# Design review: a nanobody against the J domain of DnaJ 1

The target is the J domain of chaperone protein DnaJ 1 from Synechocystis sp., and the binder is a nanobody. Residues are numbered sequentially along each chain as shown.

Target: DYYQTLGVTRDADKDEIKRAYRRLARKYHPDVNKEPGAEEKFKEINRAYEVLSEPEIRQRYDQFG

Starting nanobody: QVQLVESGGGLVQAGGSLRLSCAASGFTVRYRPMGWYRQAPGKEREFVAAISAVVGRTYYADSVKGRFTISRDNAKNTVYLQMNSLKPEDTAVYYCAVEDILRSTDDEPYYYWGQGTQVTVSS

Predicted complex (target, then binder):
């Protein structure tokens, strides 16, 4: 669940999703976080944002996912 | 230390093509959003193209869509801008940019910029 991945609710607006993404992306960024699992978490966060940040793609995800 | 070095600019006739390169050091290009911007004399810097971190989704300004292609070579740590069907209006200094993840906030991005490469399109 991409909403759970970003720590936002299903009714989050575009700005809230962007802020959550930016916070998590910085937290787990491989350039600054060398802990095991950080890179995989970072990839998950980016996949979630790619779906939730674009209205048309988000609408399809909400219908089918 | 983050460093961006643009190359590939030059003089070209309208209808021609150029490929710009942005060689990056101090970070991994795959893991940061990167973009190309341009600035014509007397004008503000404007967005040209971007490629997202990890997934690599591409975005373009309306004025270049269909003519320019941004791409990324992770093995060479380099981002490219292929510019086709060039017009005199494309004349500008082209800059590569990458987000400064240490200075950026949740709400406000900060960027590192290259020094730029001149593209001049004659009619």
């Amino acid at each position: 669940d991409y909403y759970q991945t970003l720590g936002v609710t299903r009714d989050a607006d575009k700005d809230e999703i962007k802020r959550a993404y930016r916070r998590l992306a910085r937290k787990y960024h491989p350039d600054v976080n060398k802990e095991p699992g950080a890179e995989e978490k970072f990839k998950e966060i980016n996949r979630a944002y790619e779906v939730l940040s674009e209205p048309e793609i988000r609408q399809r995800y909400d219908q089918f996912g | 230390q983050v460093q961006l070095v643009e190359s590939g600019g030059g003089l070209v006739q309208a209808g021609g093509s150029l490929r710009l390169s942005c060689a990056a050091s101090g970070f991994t290009v795959r893991y940061r959003p990167m973009g190309w911007y341009r600035q014509a004399p007397g004008k503000e810097r404007e967005f040209v193209a971007a490629i997202s971190a990890v997934v690599g989704r591409t975005y373009y300004a309306d004025s270049v869509k269909g003519r320019f292609t941004i791409s990324r070579d992770n093995a060479k740590n380099t981002v490219y801008l292929q510019m086709n069907s060039l017009k005199p209006e494309d004349t500008a200094v082209y800059y590569c940019a990458v987000e400064d993840i240490l200075r950026s906030t949740d709400d406000e991005p900060y960027y590192y910029w290259g020094q730029g490469t001149q593209v001049t399109v004659s009619s």

All structures and binding outcomes described here were computed by a structure prediction model; none was measured.

## Y31D and V54M

Consider Y31D with V54M, which was predicted to make binding far worse than in the reference, here the starting design. Y31, in CDR1, had made a backbone H-bond to the target's H29, packed against P30, E39 and F42, and formed an H-bond to E39. V54, in CDR2, had packed against F42, K43 and N46. The mutant gave no reliable placement on the target, so its new contacts cannot be read. One likely problem is that Y31D put a negative charge where the target already has the acidic E39, while removing an aromatic ring. The share due to V54M is unknown. The starting design remained the reference.

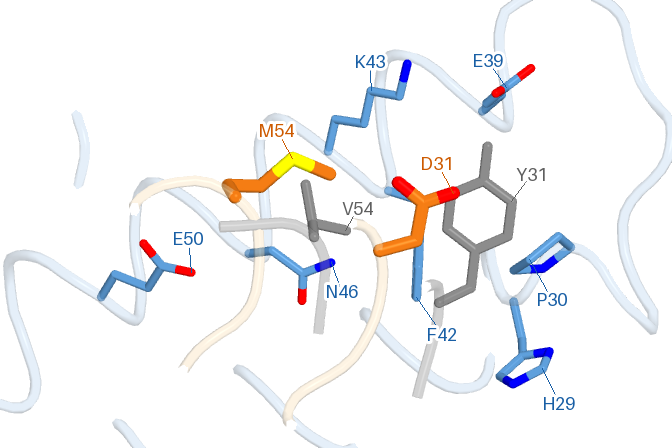
Close-up of Y31D and V54M, with the old side chains in gray, the new ones in orange and the target's H29, P30, E39, F42, K43, N46 and E50 in blue. Each close-up shows one of several predicted models, with close polar atoms joined by dashes; the text goes by what most predictions agree on, which may be fewer bonds.

## R32Y

The complex between the target and the R32Y mutant was predicted to bind more tightly than the reference. R32, in CDR1, had formed a salt bridge with the target's D31. Y32 gave up that charge pairing but kept a polar link, an H-bond to D31, and added packing against H29 and D31. The likely benefit is that tyrosine combines an aromatic surface with a hydroxyl group, which suits a histidine beside an aspartate. Elsewhere, the binder's T105 and D106 lost backbone H-bonds to R22, so the gain did not come from a higher number of polar contacts. R32Y was carried forward, and this mutant became the reference.

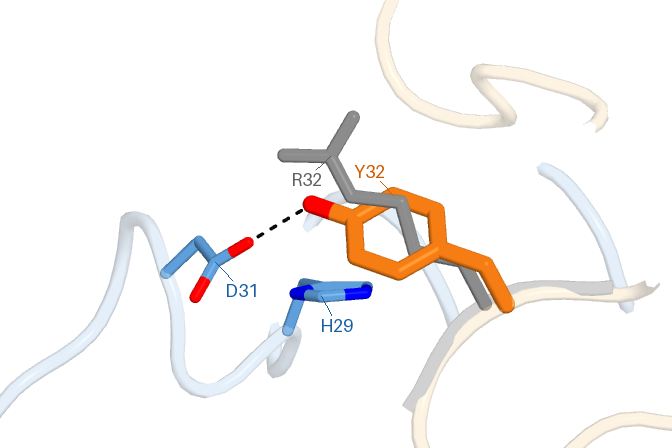
Close-up of R32Y beside the target's H29 and D31.

## R30D, Y31S and I101Q

With R30D, Y31S and I101Q in place, binding to the target was predicted to be far weaker than for the reference. R30 had sat near the target's K43, a pairing of like charges. Y31 had held H29 through its backbone, packed against H29, P30 and F42, and formed an H-bond to E39. I101, in CDR3, had packed against H29 and F42 and made a backbone H-bond to R26. The model found no dependable pose for the mutant. R30D might have been expected to help by placing a negative charge near K43, but any such benefit did not rescue the combination. A plausible reason is that Y31S and I101Q replaced two hydrophobic contacts with polar side chains. The three effects cannot be separated, and the reference stood.

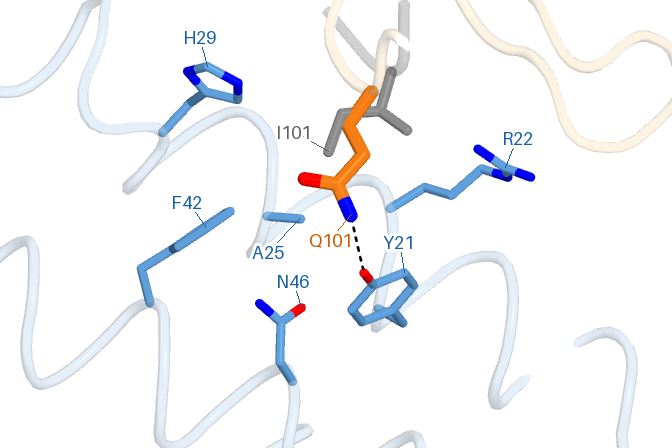
Close-up of I101Q, with the target's Y21, R22, A25, H29, F42 and N46.

## S52T

Given S52T, the model expected binding that was essentially unaltered. S52, in CDR2, had made only marginal contact with the target's E50. T52 packed against E50 and formed an H-bond to it, and the binder's Y59 picked up packing against E54. These extra contacts brought no clear predicted gain, perhaps because they lie at a spot that adds little to the interface. The reference did not change.

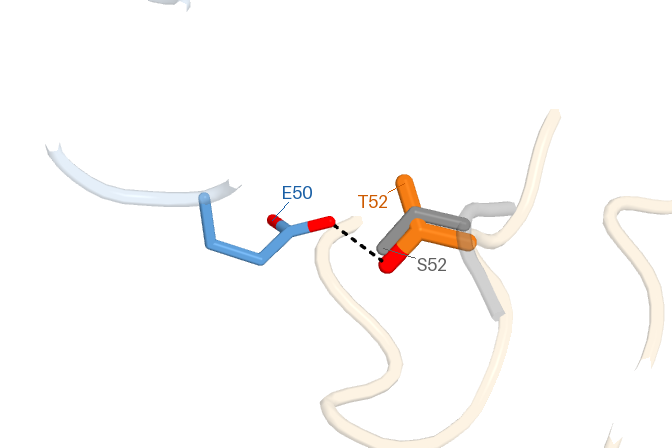
Close-up of S52T next to the target's E50.

## Y31F, Y32F and S104G

In terms of binding the target, Y31F, Y32F and S104G together presumably made the binder inferior to the reference. F31 kept the backbone H-bond to H29 and the packing against H29, P30 and F42, and also packed against E39, but lost the side-chain H-bond to E39. F32 still packed against H29 and D31 but lost its H-bond to D31. In CDR3, G104 lost the backbone H-bond that S104 had made to R26, although neighboring T105 and D106 gained polar contacts with R26 and R22. The loss of the tyrosine hydroxyl facing D31 is a reasonable suspect, but the three mutations came together and none can be blamed alone. The reference was kept.

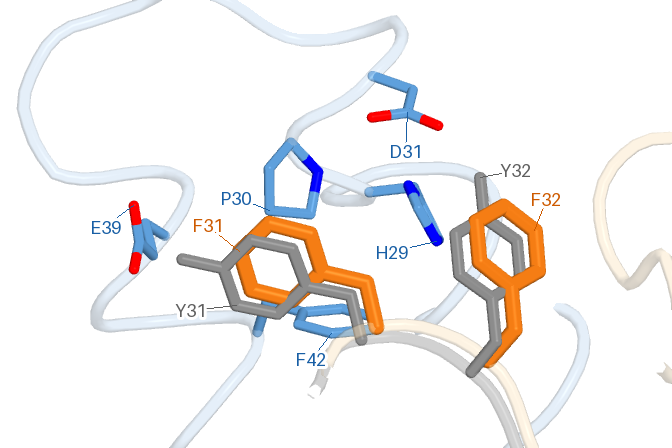
Close-up of Y31F and Y32F, with the target's H29, P30, D31, E39 and F42.

## V54I

Consider V54I, which was predicted to leave binding about where it was. V54 packed against the target's F42, K43 and N46, and I54 packed against the same three residues. Isoleucine is only slightly larger than valine and equally nonpolar, which probably explains the similar result. The reference carried on unchanged.

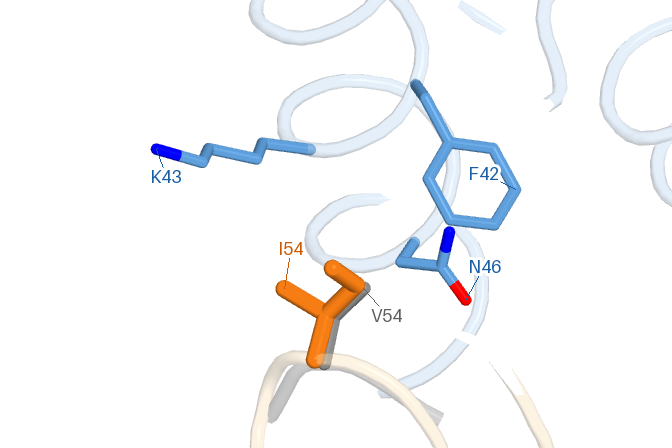
Close-up of V54I against the target's F42, K43 and N46.

## R30K

The complex between the target and the R30K mutant was predicted to bind about as tightly as the reference. R30 placed a positive charge near the target's K43, and K30 did the same. Because the mutation kept the charge, it also kept the mild mismatch, which fits the flat outcome. R30 stayed in the reference.

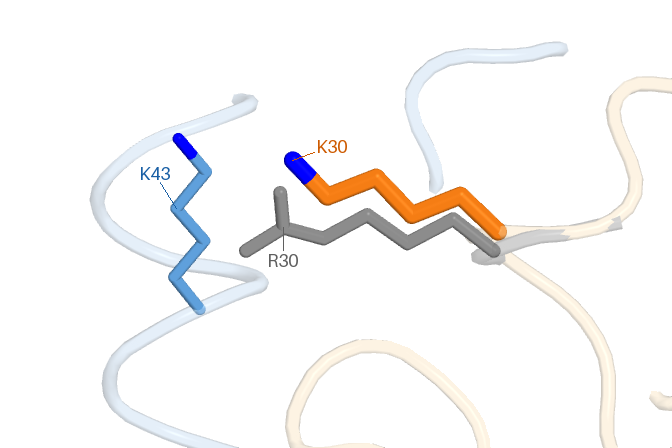
Close-up of R30K near the target's K43.

## I101Y

With I101Y in place, binding to the target was predicted to be weaker than for the reference. I101 had packed against H29 and F42 and made a backbone H-bond to R26. Y101 kept all of this and added packing against A25, while the binder's Y59 gained packing against E54. The contacts therefore do not explain the loss. The larger side chain may carry a cost that a contact list does not show. I101 was retained.

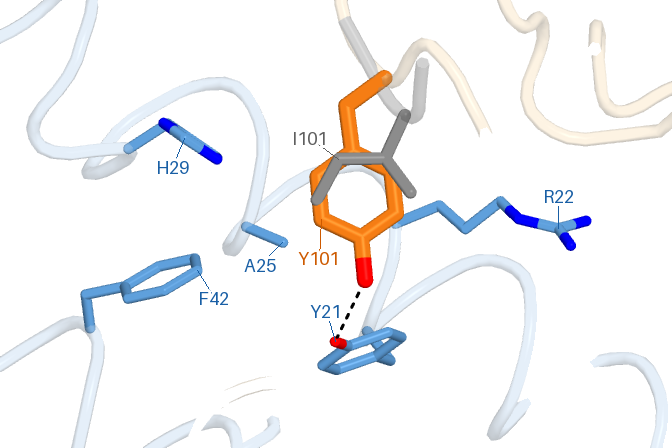
Close-up of I101Y among the target's Y21, R22, A25, H29 and F42.

## Y32F and S104F

Given Y32F and S104F, the model expected diminished binding. F32 still packed against H29 but lost both the packing against the target's D31 and the H-bond to it. F104 lost the backbone H-bond to R26 that S104 had made. The binder's T28 gained an H-bond to D31, while L102 lost packing against V32 and D106 lost packing against R19. Phenylalanine cannot replace tyrosine's polar contact with D31, which may be part of the cost, though S104F could equally be responsible. The reference held.

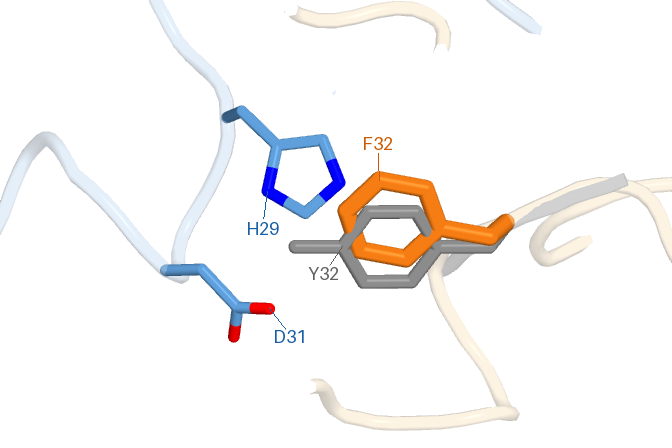
Close-up of Y32F beside the target's H29 and D31.

## L102G and S104N

In terms of binding the target, L102G with S104N presumably made the binder inferior to the reference. L102, in CDR3, had packed against R26, H29 and V32, and G102 kept only a trace of contact with R26. N104 preserved the backbone H-bond to R26. D106 gained a salt bridge with R26 and D107 a backbone H-bond to R22, while V55 lost its packing against R47. The most visible loss was the hydrophobic side chain at 102, which glycine cannot replace, though the pair was not tested separately. Neither mutation was carried forward.

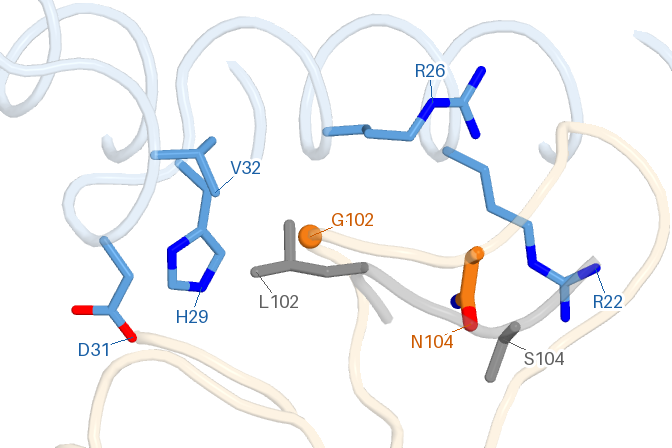
Close-up of L102G and S104N, with the target's R22, R26, H29, D31 and V32.

## A53T, V55K and I101D

Consider A53T, V55K and I101D, a combination predicted to make binding far worse. In CDR2, A53 had lain at the edge of contact with the target's Y21 and N46, while V55 had packed against N46, R47 and E50. I101 had packed against H29 and F42, with a backbone H-bond to R26. No trustworthy pose emerged for the mutant. I101D placed a charge where a nonpolar side chain had met F42, a likely source of trouble, but the individual contributions remain unknown. The reference was unchanged.

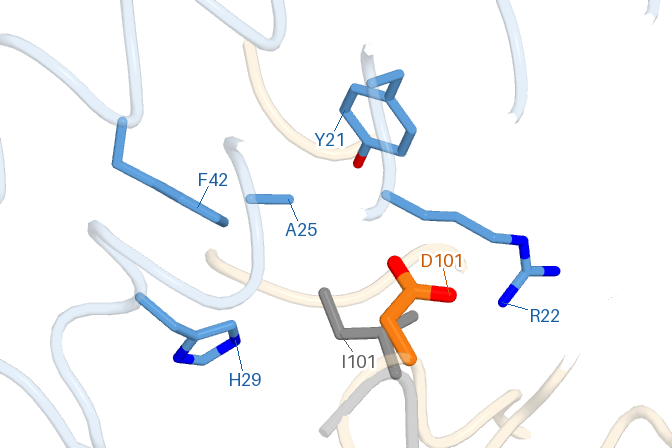
Close-up of I101D, with the target's Y21, R22, A25, H29 and F42.

## P33N and A53P

The complex between the target and the P33N, A53P mutant was predicted to bind more tightly than the reference. P33, in CDR1, had no steady contact with the target, and neither did N33. A53 and P53 both made only slight contact with Y21 and N46. Elsewhere, I101 moved its packing from H29 to R22, and D106 gained a salt bridge with R26. The direct contacts do not explain the improvement. Proline's rigidity might help hold CDR2 in shape, but that is conjecture, and the credit cannot be divided. Both mutations were carried forward in a new reference.

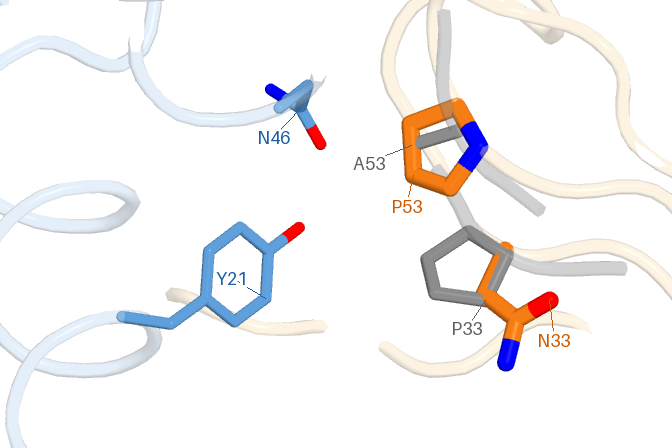
Close-up of P33N and A53P, with the target's Y21 and N46.

## Y31L

With Y31L in place, binding to the target was predicted to be about the same as for the reference. L31 kept the backbone H-bond to H29 and packed against H29 and P30, but lost the packing against F42 and the H-bond to E39. The side-chain H-bond to E39 therefore appears dispensable, perhaps because a nonpolar side chain still covers the loop at H29 and P30. Y31 stayed in the reference.

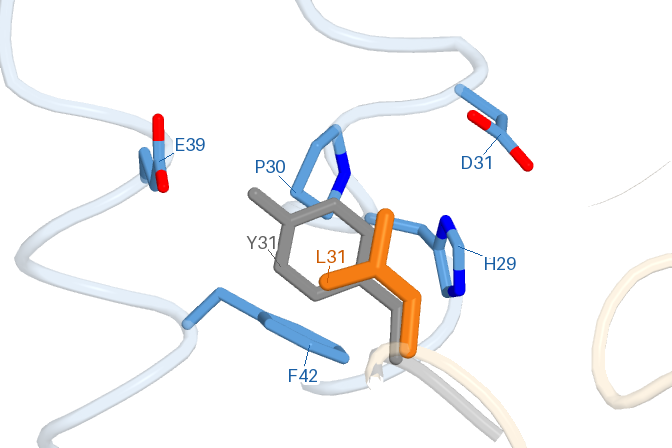
Close-up of Y31L, with the target's H29, P30, D31, E39 and F42.

## Y32L

Given Y32L, the model expected severely diminished binding. Y32 had packed against H29 and D31 and formed an H-bond to D31, whereas L32 made only faint contact with either. Gains elsewhere, including Y31 packing against E39 and I101 against H29, did not compensate. As a single mutation, this isolates the position: leucine has neither the ring nor the hydroxyl, and the loss of both probably matters. Y32 was kept.

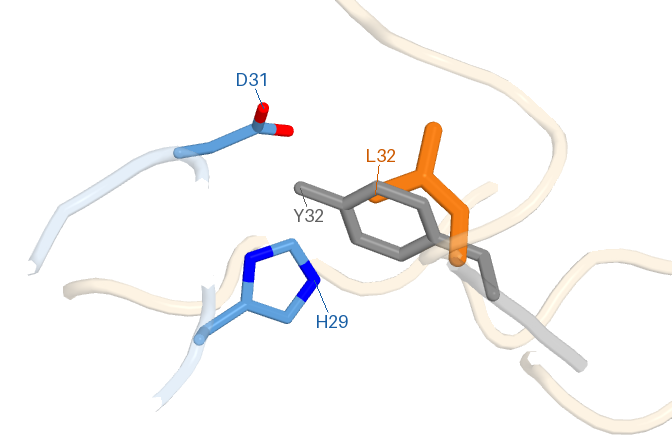
Close-up of Y32L beside the target's H29 and D31.

## Y59S and I101P

In terms of binding the target, Y59S with I101P presumably made the binder inferior to the reference. Y59, in CDR2, had lightly touched E50 and E54, and S59 had no steady contact. I101 had packed against R22; P101 lost that packing but made a backbone H-bond to R26. L102 also lost its packing against H29. Reduced side-chain coverage at both positions may have contributed, without showing which mutation mattered more. The reference remained in place.

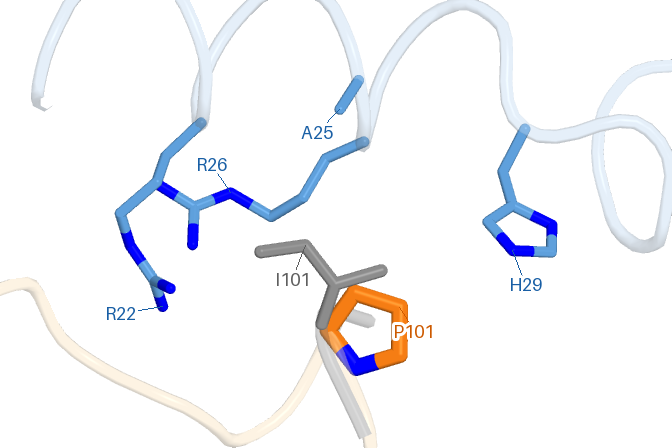
Close-up of I101P, with the target's R22, A25, R26 and H29.

## R30K and P53L

Consider R30K with P53L, which was predicted to make binding far worse. K30 kept the like-charge proximity to K43. L53 packed against F42 and N46, more contact than P53 had made. Polar contacts in CDR3 were rearranged, and V55 lost its packing against R47. Since R30K alone had been neutral in an earlier reference, suspicion falls on P53L, though the background had changed. The added contacts at 53 do not explain the drop. P53 and R30 were retained.

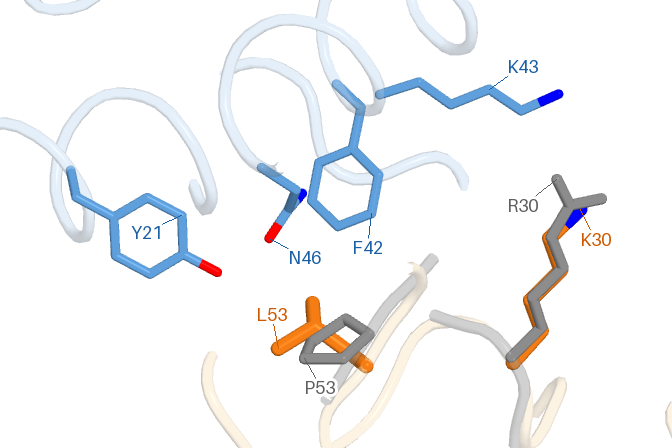
Close-up of R30K and P53L, with the target's Y21, F42, K43 and N46.

## Y31W, L102F and D107A

The complex between the target and the Y31W, L102F, D107A mutant was predicted to bind more tightly than the reference. W31 kept the backbone H-bond to H29 and packed against H29, P30, E39, F42 and K43, a wider reach than Y31 had, while giving up the H-bond to E39. F102 packed against R26 as well as H29 and V32. A107 had no steady contact, where D107 had only brushed R19. D106 exchanged its salt bridge with R26 for one with R22. Larger aromatic surfaces at 31 and 102 plausibly helped, but the three mutations were not separated. All three were carried forward in the new reference.

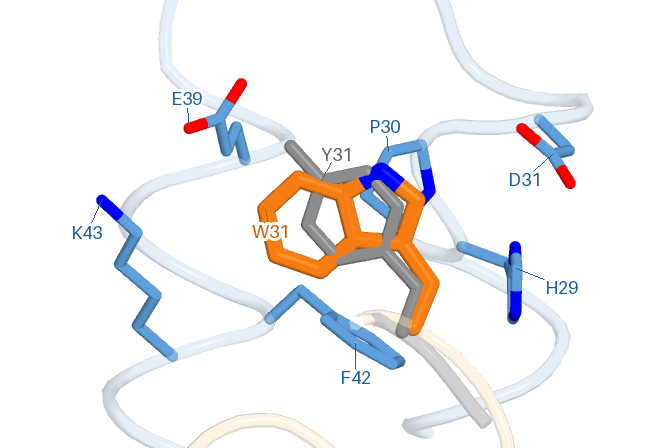
Close-up of Y31W, with the target's H29, P30, D31, E39, F42 and K43.

## P53A and F102L

With P53A and F102L in place, binding to the target was predicted to be weaker than for the reference. A53 kept slight contact with N46 but not Y21. L102 still packed against R26 and V32 but lost H29, and I101 lost its packing against R26. The smaller, non-aromatic side chain at 102 may account for some of the loss, but P53A could also contribute. Both P53 and F102 stayed.

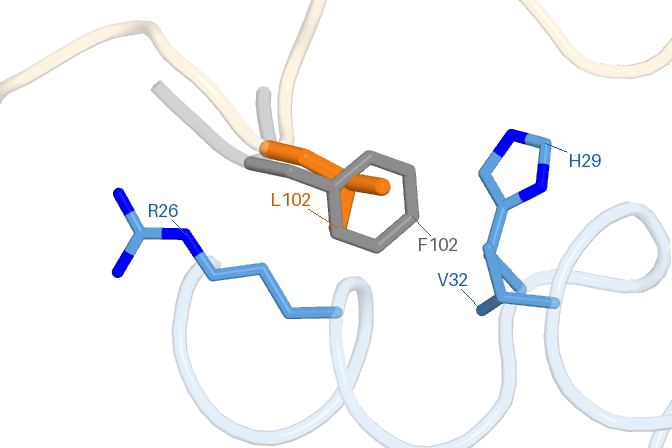
Close-up of F102L, with the target's R26, H29 and V32.

## R57K

Given R57K, the model expected essentially unaltered binding. R57, in CDR2, had packed against E50 and formed a salt bridge with it. K57 lost both contacts and packed against E54 instead. Either side chain brings a positive charge to an acidic patch, which may be why the exchange was tolerated. R57 remained in the reference.

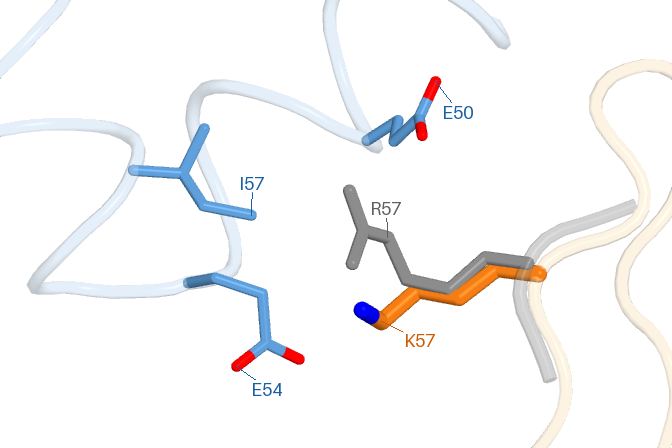
Close-up of R57K, with the target's E50, E54 and I57.

## The best design

The best predicted design was the mutant that introduced Y31W, L102F and D107A, on top of R32Y, P33N and A53P. It was predicted to bind far better than the starting design.

Final nanobody: QVQLVESGGGLVQAGGSLRLSCAASGFTVRWYNMGWYRQAPGKEREFVAAISPVVGRTYYADSVKGRFTISRDNAKNTVYLQMNSLKPEDTAVYYCAVEDIFRSTDAEPYYYWGQGTQVTVSS

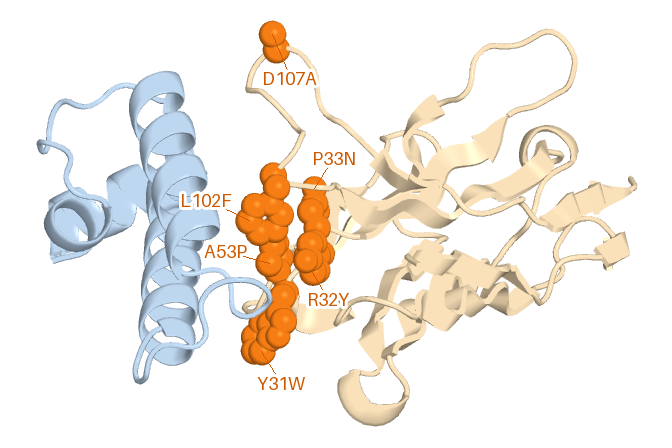
The whole final complex, with the target in pale blue, the binder in pale orange and the side chains that differ from the start shown as orange spheres.

## What this target wants from a binder

The predictions favor a CDR1 that covers the target's H29, P30 and D31 loop. Position 32 gives the clearest lesson: tyrosine, which pairs a ring with an H-bond to D31, outperformed arginine, and leucine was far worse. Phenylalanine appeared only in weaker combinations. At 31, a broad nonpolar or aromatic side chain is favored. Tryptophan is in the best design and leucine held level with tyrosine, while aspartate and serine appeared only in combinations that failed badly.

In CDR3, position 101 favors isoleucine. Tyrosine alone was worse, and glutamine, aspartate and proline all appeared in losing combinations. Position 102 seems to want a sizeable hydrophobic side chain against R26, H29 and V32, with phenylalanine in the best design and glycine best avoided. S104 is worth keeping, since every mutant that changed it was weaker, though never by that change alone. E99 and D106 pair with the basic R22 in the final model; neither was varied, so keeping their acids is a cautious choice rather than a tested one.

In CDR2, position 54 accepts valine or isoleucine against F42, K43 and N46. Position 57 accepts arginine or lysine near E50 and E54, and position 52 accepts serine or threonine. Proline at 53 is favored with less certainty, and leucine there looks risky. Lysine at 55 is also doubtful, having been tried only in a failed combination. Position 30 tolerates either basic residue despite K43. Overall, the predictions favor aromatic and nonpolar cover over the loop, acids facing R22, and caution with polar or charged replacements at 31 and 101. Added contacts alone were not a dependable guide to a better predicted outcome.